# Designing a minibinder against the surface loops of MsrA

How do you grip a surface made mostly of loops, where aromatic rings lie among charged side chains and exposed backbone? Covering the rings is useful, but any polar group buried along the way needs a partner to replace the water it loses. That was the problem at this site on peptide methionine sulfoxide reductase MsrA from Bowdeniella. All structures and binding effects here came from computation, not experiment.

Target sequence: MLSYDHAMSNSPASQESIGLALGCFWGAQKLLDSLDGVSETTVGYMGGDASHPSYRQVCSGSTGHAETVWVTYDPEQIDVADILKVFLENHDPTQGDRQGNDVGSQYRSVVFPTTTEQAATARQLIADYEPRLAEAGYGPITTTVEEPGAHEYWLAEEEHQHYLKKNPFGYCPVHATGVTCG

Starting binder: NREEIIEKMREMLENYEERMEMIEENMEELEARGLDTPADERMYAQSQAEYAELETRHSIVQRLLLYLLAHQ

Co-folded model of the target and the binder:
Amino acid sequence: MLSYDHAMSNSPASQESIGLALGCFWGAQKLLDSLDGVSETTVGYMGGDASHPSYRQVCSGSTGHAETVWVTYDPEQIDVADILKVFLENHDPTQGDRQGNDVGSQYRSVVFPTTTEQAATARQLIADYEPRLAEAGYGPITTTVEEPGAHEYWLAEEEHQHYLKKNPFGYCPVHATGVTCG
Amino acid sequence: NREEIIEKMREMLENYEERMEMIEENMEELEARGLDTPADERMYAQSQAEYAELETRHSIVQRLLLYLLAHQ
Repeated sequence: MLSYDHAMSNSPASQESIGLALGCFWGAQKLLDSLDGVSETTVGYMGGDASHPSYRQVCSGSTGHAETVWVTYDPEQIDVADILKVFLENHDPTQGDRQGNDVGSQYRSVVFPTTTEQAATARQLIADYEPRLAEAGYGPITTTVEEPGAHEYWLAEEEHQHYLKKNPFGYCPVHATGVTCG
Repeated sequence: NREEIIEKMREMLENYEERMEMIEENMEELEARGLDTPADERMYAQSQAEYAELETRHSIVQRLLLYLLAHQ
């Protein structure tokens, strides 16, 4: 291993990333960016086959991409399990190709792990959460957990990054289920 | 500047109005299906809450816009 600062920096070497799709990414980014131990978030497009997609193309529903938050975190400050609990609790993961009033496959619930450990954790949390949701009157969880490395993440246009911070009157609510993961 | 702020407020009001219309249409579809499932009832209640929030935001931004226009 090279020991110069770039290769050995505390930031890149010590951090992990995960992609999370939970509906409109403006509110999703505000939510996930607020977590202690999350050092950076971006918004983008992931899960489809189109390269270099634009926001308008993704909004057509034809690209197969989901609106996604790319979350970078320090695993010594926050466990991925805690990030995934926030993800599951703060949207309806049972709705298929929509999230609330946002209809289309671009608003579907997806976990895009970067490691097999993240994938295993997501699958276990979903398995544990599903009976809790069923008890509260929800249907089956439709969230997919993709394989690590199966998809390319495409950064969205700059105007979408941290949109609600730049536009405090912007409207993109995040709706909790009211059901905890435990 | 003041003119940029006014234009942004007009755009926000239009965006709120468009989303309110979409929510009304979605609620009409849920009503037409009969609100027979817990999922339909939850979606309807969420839609009512969103609509009320948008009405509040619209009212606030509209009053601020009228204030700015009156003090040219």

The 72-residue binder met the target with two helices. On helix 1, Met12 and Tyr16 contacted target Phe169, Arg19 paired with target Asp102, and Met22, Ile23 and Asn26 gathered around target Asn101. On helix 2, Glu50, Glu53, Leu54 and Arg57 lined target Tyr171. Each variant was built from, and compared with, the best design so far, which I call the working design.

## Charged and nonpolar side chains on both helices

Computationally, the binder carrying Arg19Glu, Arg42His, Glu50Asn and Arg57Leu bound far less favorably than the starting design. The original side chains had supplied the salt bridge to target Asp102 and hydrogen bonds to target Gly137, Asn101 and the Tyr171 loop. The variant could not be placed reliably, so its contacts offered no explanation.

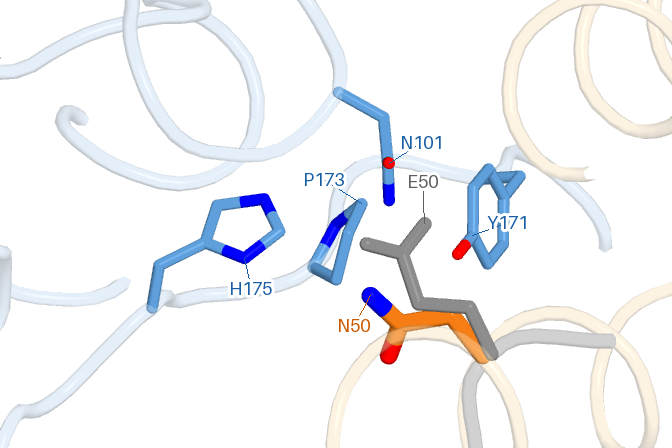
Glu50Asn is shown with the old side chain gray, the new one orange, and target Asn101, Tyr171, Pro173 and His175 blue. In every panel, a dashed line is a polar contact in that particular model; the text follows the consensus of the predictions, so the two can differ.

The Asn15Met and Met43Leu variant's predicted affinity was higher than the starting design's. On helix 1, Asn15 had lacked a steady partner, whereas Met15 lay against target Trp26. On helix 2, Leu43 kept methionine's contact with target Gly100 and added Arg98. A flexible, nonpolar methionine suits an indole ring, though either substitution could have produced the gain. This became the working design.

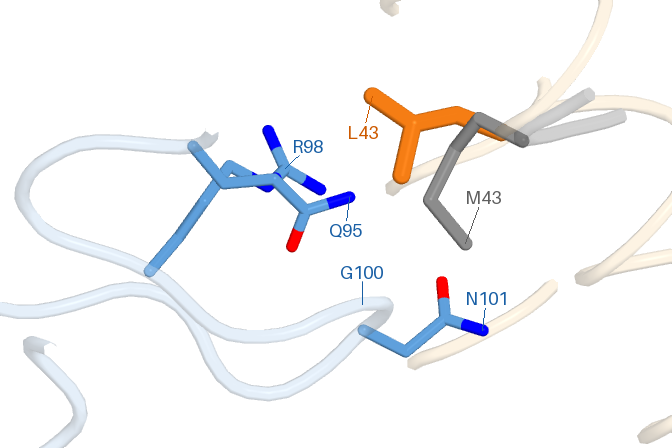
Met43Leu is shown with target Gln95, Arg98, Gly100 and Asn101.

The binder bearing Arg42Asp was predicted to stick less well than the working design. Arg42, on helix 2, had hydrogen-bonded to the backbone of target Gly137 and rested on Tyr138. Aspartate bonded to target Tyr138 and His175 instead. Those bonds apparently did not compensate, perhaps because a short carboxylate cannot donate to backbone carbonyls.

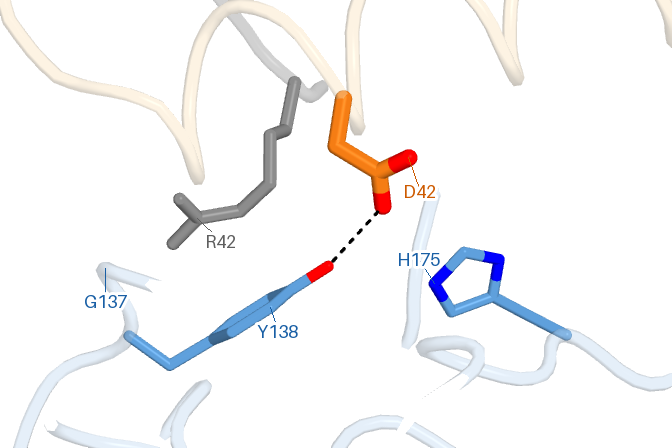
Arg42Asp is shown with target Gly137, Tyr138 and His175.

Computationally, the combination of Glu7Arg, Arg42His, Leu43Arg and Glu50Asn bound less favorably than the working design. The binder shifted, with His42 reaching target Ala176 and Thr177 and Arg43 engaging target Asp92 and Thr94. Position 7 had no steady partner either way. Asn50 only touched target Pro173, giving up glutamate's hydrogen bonds to Asn101 and Tyr171, which was one plausible cost.

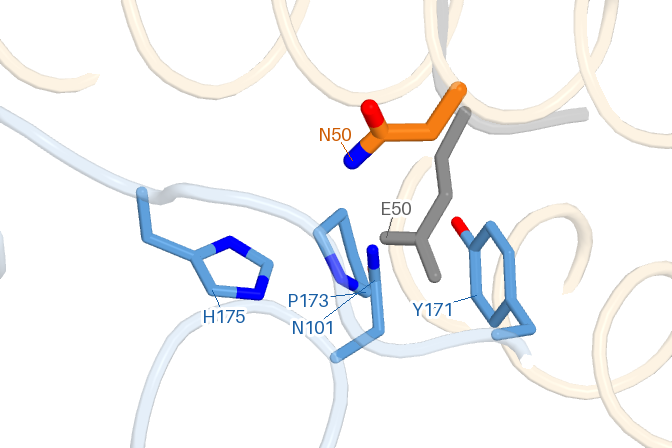
Glu50Asn is shown with target Asn101, Tyr171, Pro173 and His175.

## Around target Arg98 and Phe169

With Met12Phe, Met22Lys, Ile23Val and Asn26Tyr, all on helix 1, the predicted affinity rose. Met12 had touched only target Phe169, while Phe12 also covered Asn167 and Gly170. Tyr26 traded asparagine's hydrogen bonds to target Asn101 for one to Gln95, and lay across Arg98, Gly100 and Asn101. Lys22 still met target Asn101, Val23 only grazed it, and binder Glu29 gained a salt bridge to target Arg98. Broader coverage by the two rings may explain the gain, though neither was tested alone. All four substitutions were carried forward.

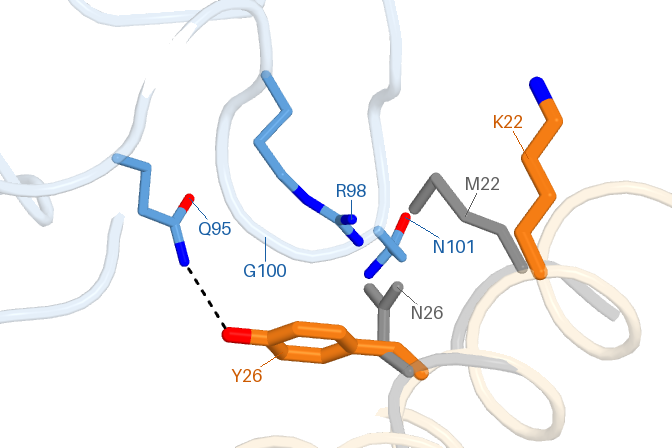
Asn26Tyr and Met22Lys are shown with target Gln95, Arg98, Gly100 and Asn101, with the old binder laid onto the new pose.

The binder bearing Glu29Leu and Ile60Met was predicted to stick far worse than the working design. Met60, on helix 2, made fuller contact with target Phe169 than isoleucine had, but Leu29 could not keep the salt bridge to target Arg98. Binder Arg42 also lost contacts with target Ala176 and Thr177. These losses probably outweighed the extra packing.

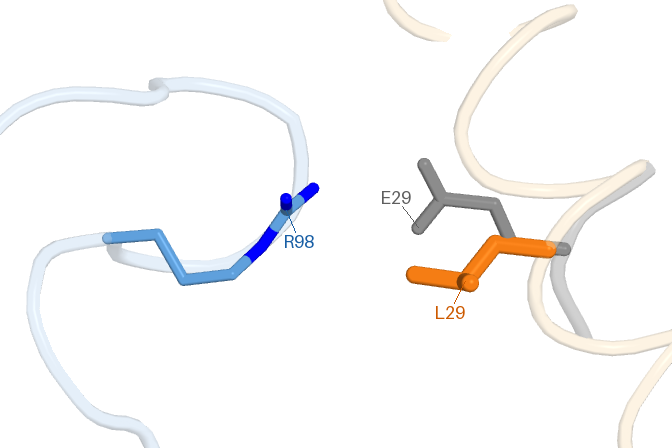
Glu29Leu is shown with target Arg98.

Computationally, the binder carrying Lys8Pro, Phe12Tyr, Glu29Asp and Arg57Lys bound much less favorably. Tyr12 kept the ring's contacts and added a hydrogen bond to target Asn167. However, the shorter Asp29 no longer reached target Arg98, and Lys57 stayed on target Tyr171 without arginine's bond to the Gly170 backbone. Preserving charge had not preserved these contacts. Pro8 lost a faint touch on target Asn167 and may also have strained helix 1.

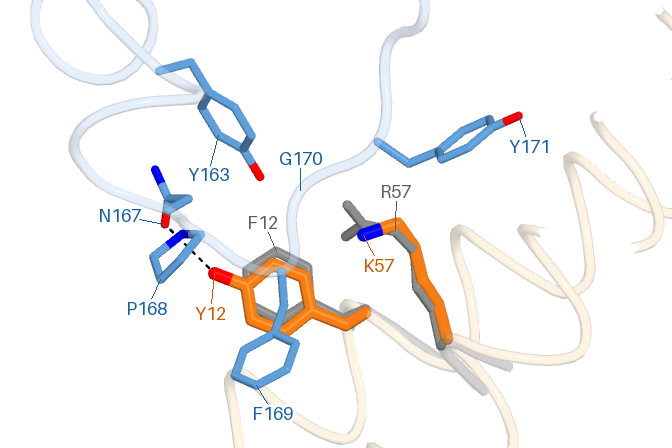
Phe12Tyr and Arg57Lys are shown with target Tyr163 and Asn167 through Tyr171.

The predicted affinity of the Lys8Val, Phe12Asn, Pro38Leu and Arg57Glu variant was far lower than the working design's. Asn12 retained only target Phe169, and Glu57 let go of target Gly170 and Tyr171. Binder positions 8 and 38 had made only marginal contacts, so a looser hold on the Phe169 loop seemed the likelier cause.

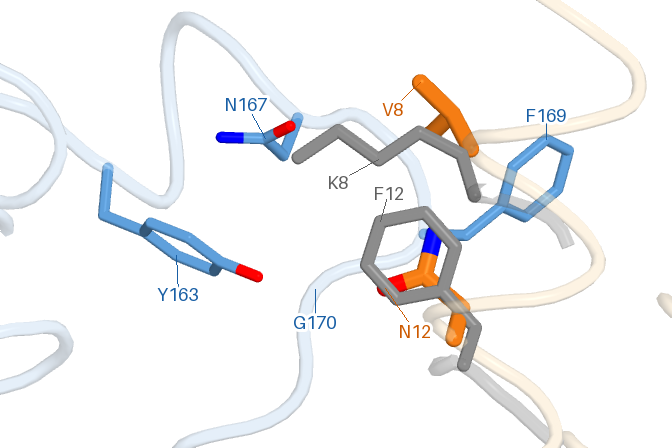
Phe12Asn and Lys8Val are shown with target Tyr163, Asn167, Phe169 and Gly170.

The binder bearing Phe12Trp, Lys22His, Thr37Ile and Ile60Ala was expected to stick much less well. Despite its size, Trp12 contacted only target Phe169, suggesting that shape mattered more than ring area. His22 and the loop residue Ile37 loosened their contacts with target Asn101 and Gly137, respectively, and Ala60 lost a light touch on Phe169. No single loss clearly explained so large a drop.

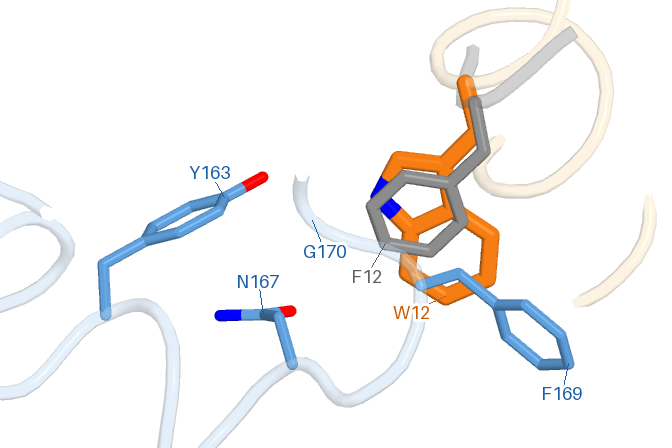
Phe12Trp is shown with target Tyr163, Asn167, Phe169 and Gly170.

## The target's Ala176 backbone and its aspartates

Computationally, the binder carrying Arg42Met bound less favorably than the working design. By this stage, Arg42 was hydrogen-bonding to the backbone of target Ala176 and Thr177. Methionine has no side-chain donor and merely brushed target Tyr138, Thr177 and Gly178. As with aspartate, the result suggested that this position needed a hydrogen-bond donor.

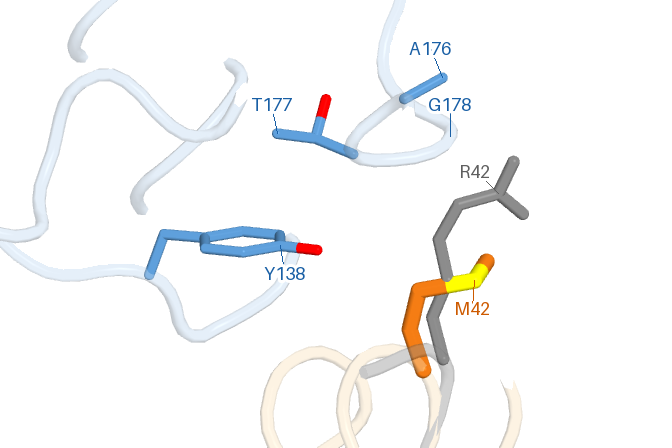
Arg42Met is shown with target Tyr138, Ala176, Thr177 and Gly178.

The Lys8Glu and Arg19Glu variant's predicted affinity was about the same as the working design's. Glu8 lost a marginal contact with target Asn167. Glu19 stayed against target Tyr171, but gave up the bond to Asn101 and put a negative charge beside Asp102. Binder Lys22 took over the salt bridge to that aspartate, which may have cushioned the reversal. Neither substitution was kept.

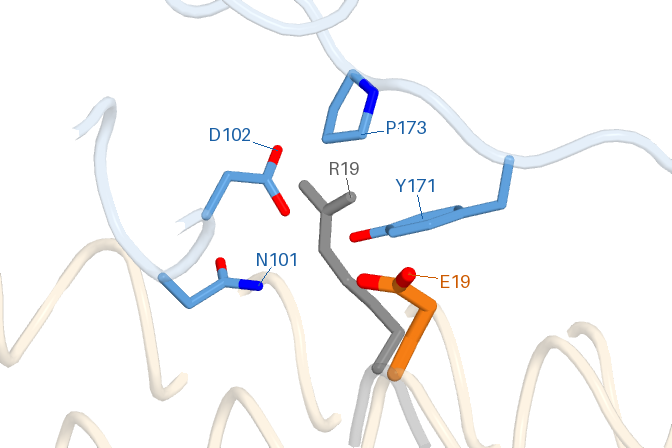
Arg19Glu is shown with target Asn101, Asp102, Tyr171 and Pro173.

The binder bearing Leu43Arg alone was predicted to stick better than the working design. Leucine had only skimmed target Asp92. Arginine formed a salt bridge with it, hydrogen-bonded to Thr94 and lay against Gln95 and Tyr138, so a long, positive side chain apparently suited this polar patch. The same substitution had appeared in an earlier losing variant, where its companions or the different background may have hidden its value. This became the working design.

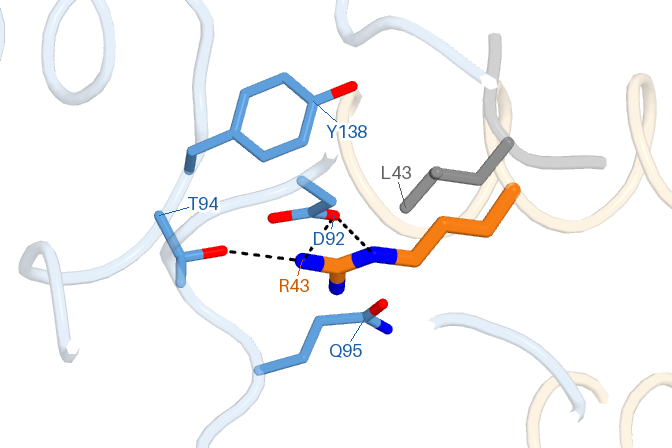
Leu43Arg is shown with target Asp92, Thr94, Gln95 and Tyr138.

Computationally, the binder carrying Phe12Tyr, Arg19Pro, Arg43His and Glu50Val bound less favorably. Tyr12 matched phenylalanine's contacts, but Pro19 lost all of arginine's and may have distorted helix 1. His43 kept only target Asp92, with a hydrogen bond replacing the salt bridge, and Val50 could not bond to target Asn101 or Tyr171. Any of these losses could have contributed.

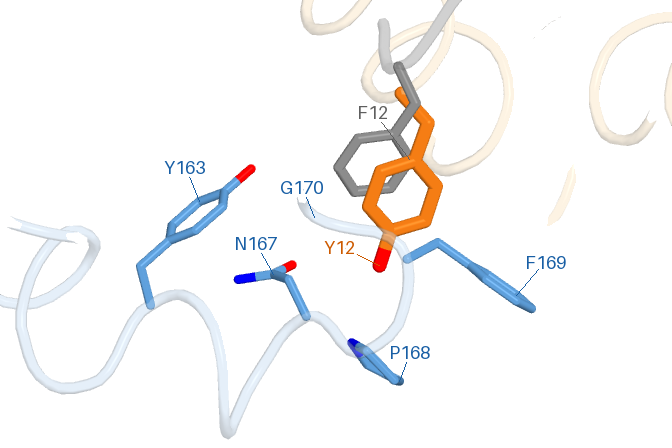
Phe12Tyr is shown with target Tyr163 and Asn167 through Gly170.

With Lys22Gln and Arg43Gln, the predicted affinity fell. Binder position 22 made only glancing contacts before and after. Gln43, shorter and uncharged, scarcely reached target Asp92 and Gln95 and lost the Thr94 hydrogen bond, making it the more likely cause.

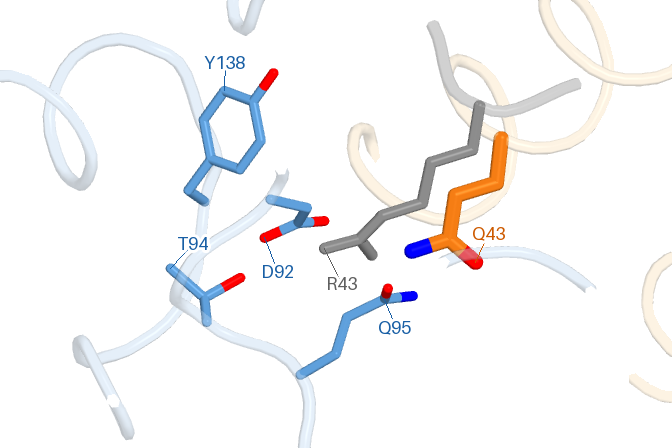
Arg43Gln is shown with target Asp92, Thr94, Gln95 and Tyr138.

## Helix 2 along target Tyr171 to Thr177

The binder bearing Leu54Phe was predicted to stick about as well as the working design. Both side chains rested on target Tyr171. With the larger ring present, binder Tyr16 and Glu50 lost their packing against that tyrosine, while Glu50 gained target Pro173 and binder Arg57 bonded to the Phe169 backbone. These changes may have cancelled out, and leucine stayed.

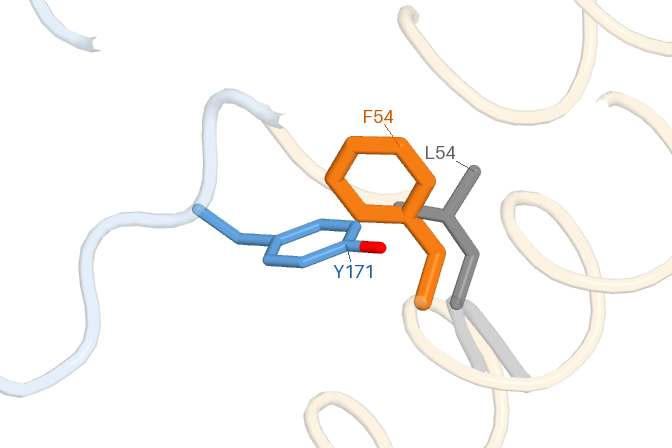
Leu54Phe is shown with target Tyr171.

Computationally, the binder carrying Gln46Arg and Glu50Arg bound less favorably. Gln46 had rested on target His175 and bonded to the Ala176 backbone, whereas Arg46 found no steady partner. Arg50 bonded to target Asn101, His175 and the Pro173 backbone, but lost glutamate's hydrogen bond to Tyr171. Either loss could have mattered, as could crowding more positive charge onto helix 2.

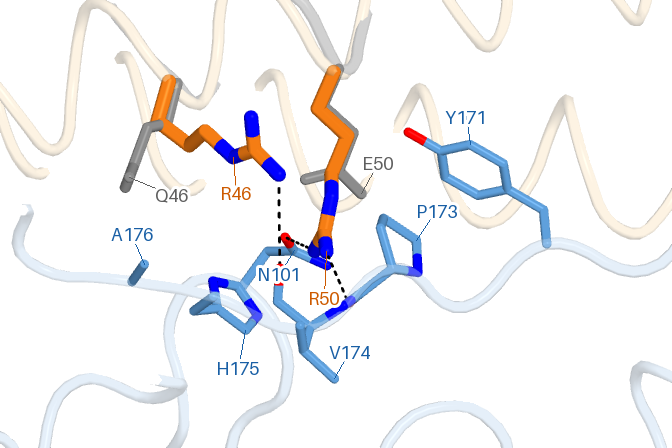
Glu50Arg and Gln46Arg are shown with target Asn101, Tyr171 and Pro173 through Ala176.

The Val23Thr and Arg42His variant's predicted affinity was essentially unchanged. His42 preserved arginine's bonds to the backbone of target Ala176 and Thr177, consistent with the need for a donor. Thr23 turned valine's faint contact with target Asn101 into a hydrogen bond, but binder Glu50 lost its own bond to that residue. The pair was not carried forward.

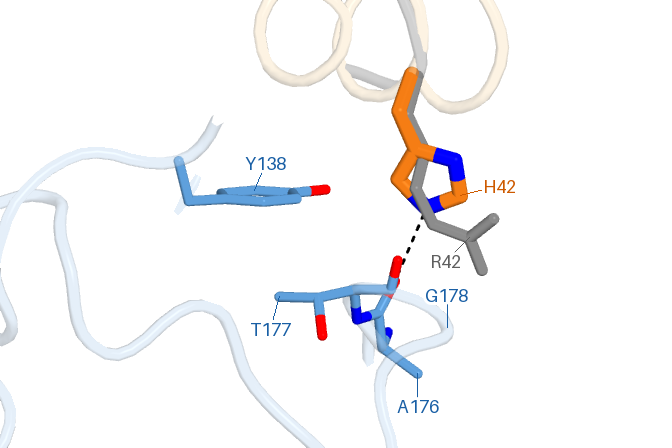
Arg42His is shown with target Tyr138, Ala176, Thr177 and Gly178.

The binder bearing Glu53Gln was expected to stick about as well as the working design. Glutamate had only grazed target Tyr171, and glutamine hydrogen-bonded to it. That bond may simply have replaced one to water, and the substitution was not kept.

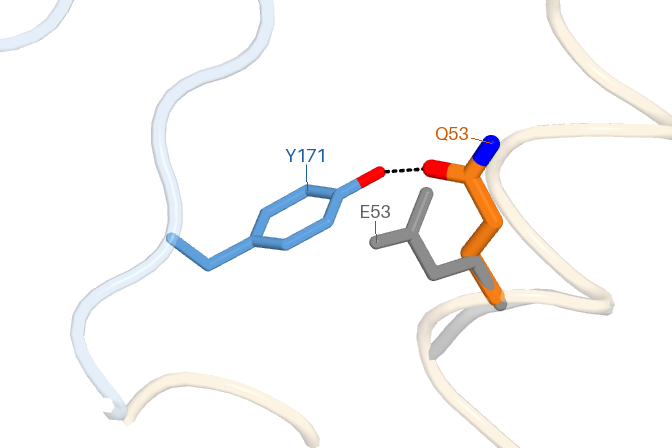
Glu53Gln is shown with target Tyr171.

## The whole interface

The best design overall was the one produced by the single Leu43Arg substitution. It differed from the start by Met12Phe, Asn15Met, Met22Lys, Ile23Val, Asn26Tyr and Met43Arg. Its predicted binding was far better than the starting design's, and its interface was modelled with confidence.

Final binder: NREEIIEKMREFLEMYEERMEKVEEYMEELEARGLDTPADERRYAQSQAEYAELETRHSIVQRLLLYLLAHQ

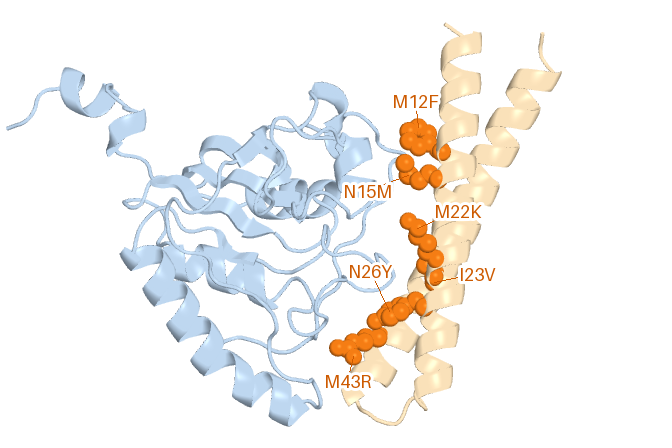
The final complex is shown with the target pale blue, the binder pale orange, and side chains that differ from the start as orange spheres.

On binder helix 1, the predictions favored broad packing: phenylalanine at 12 over target Asn167, Phe169 and Gly170, methionine at 15 against target Trp26, and tyrosine at 26 across target Arg98, Gly100 and Asn101. They also favored glutamate at 29, long enough to pair with Arg98. All of these preferences were inferred from grouped substitutions.

On helix 2, the clearest preferences were arginine at 43, facing target Asp92 and Thr94, and a donor at 42, arginine or apparently histidine, for the target backbone at Ala176 and Thr177. Binder Gln46, Glu50 and Arg57 looked worth keeping for their hydrogen bonds, since every variant that replaced them fared worse, although none was changed alone. Extra bulk at 54 or an added hydrogen bond at 53 bought nothing.

The predictions argued against aspartate or methionine at 42, shorter side chains at 29 and 43, and, less certainly, prolines in helix 1 and asparagine or tryptophan at 12. They favored a binder that covered these loops while offering their charges and backbone groups a partner with enough reach.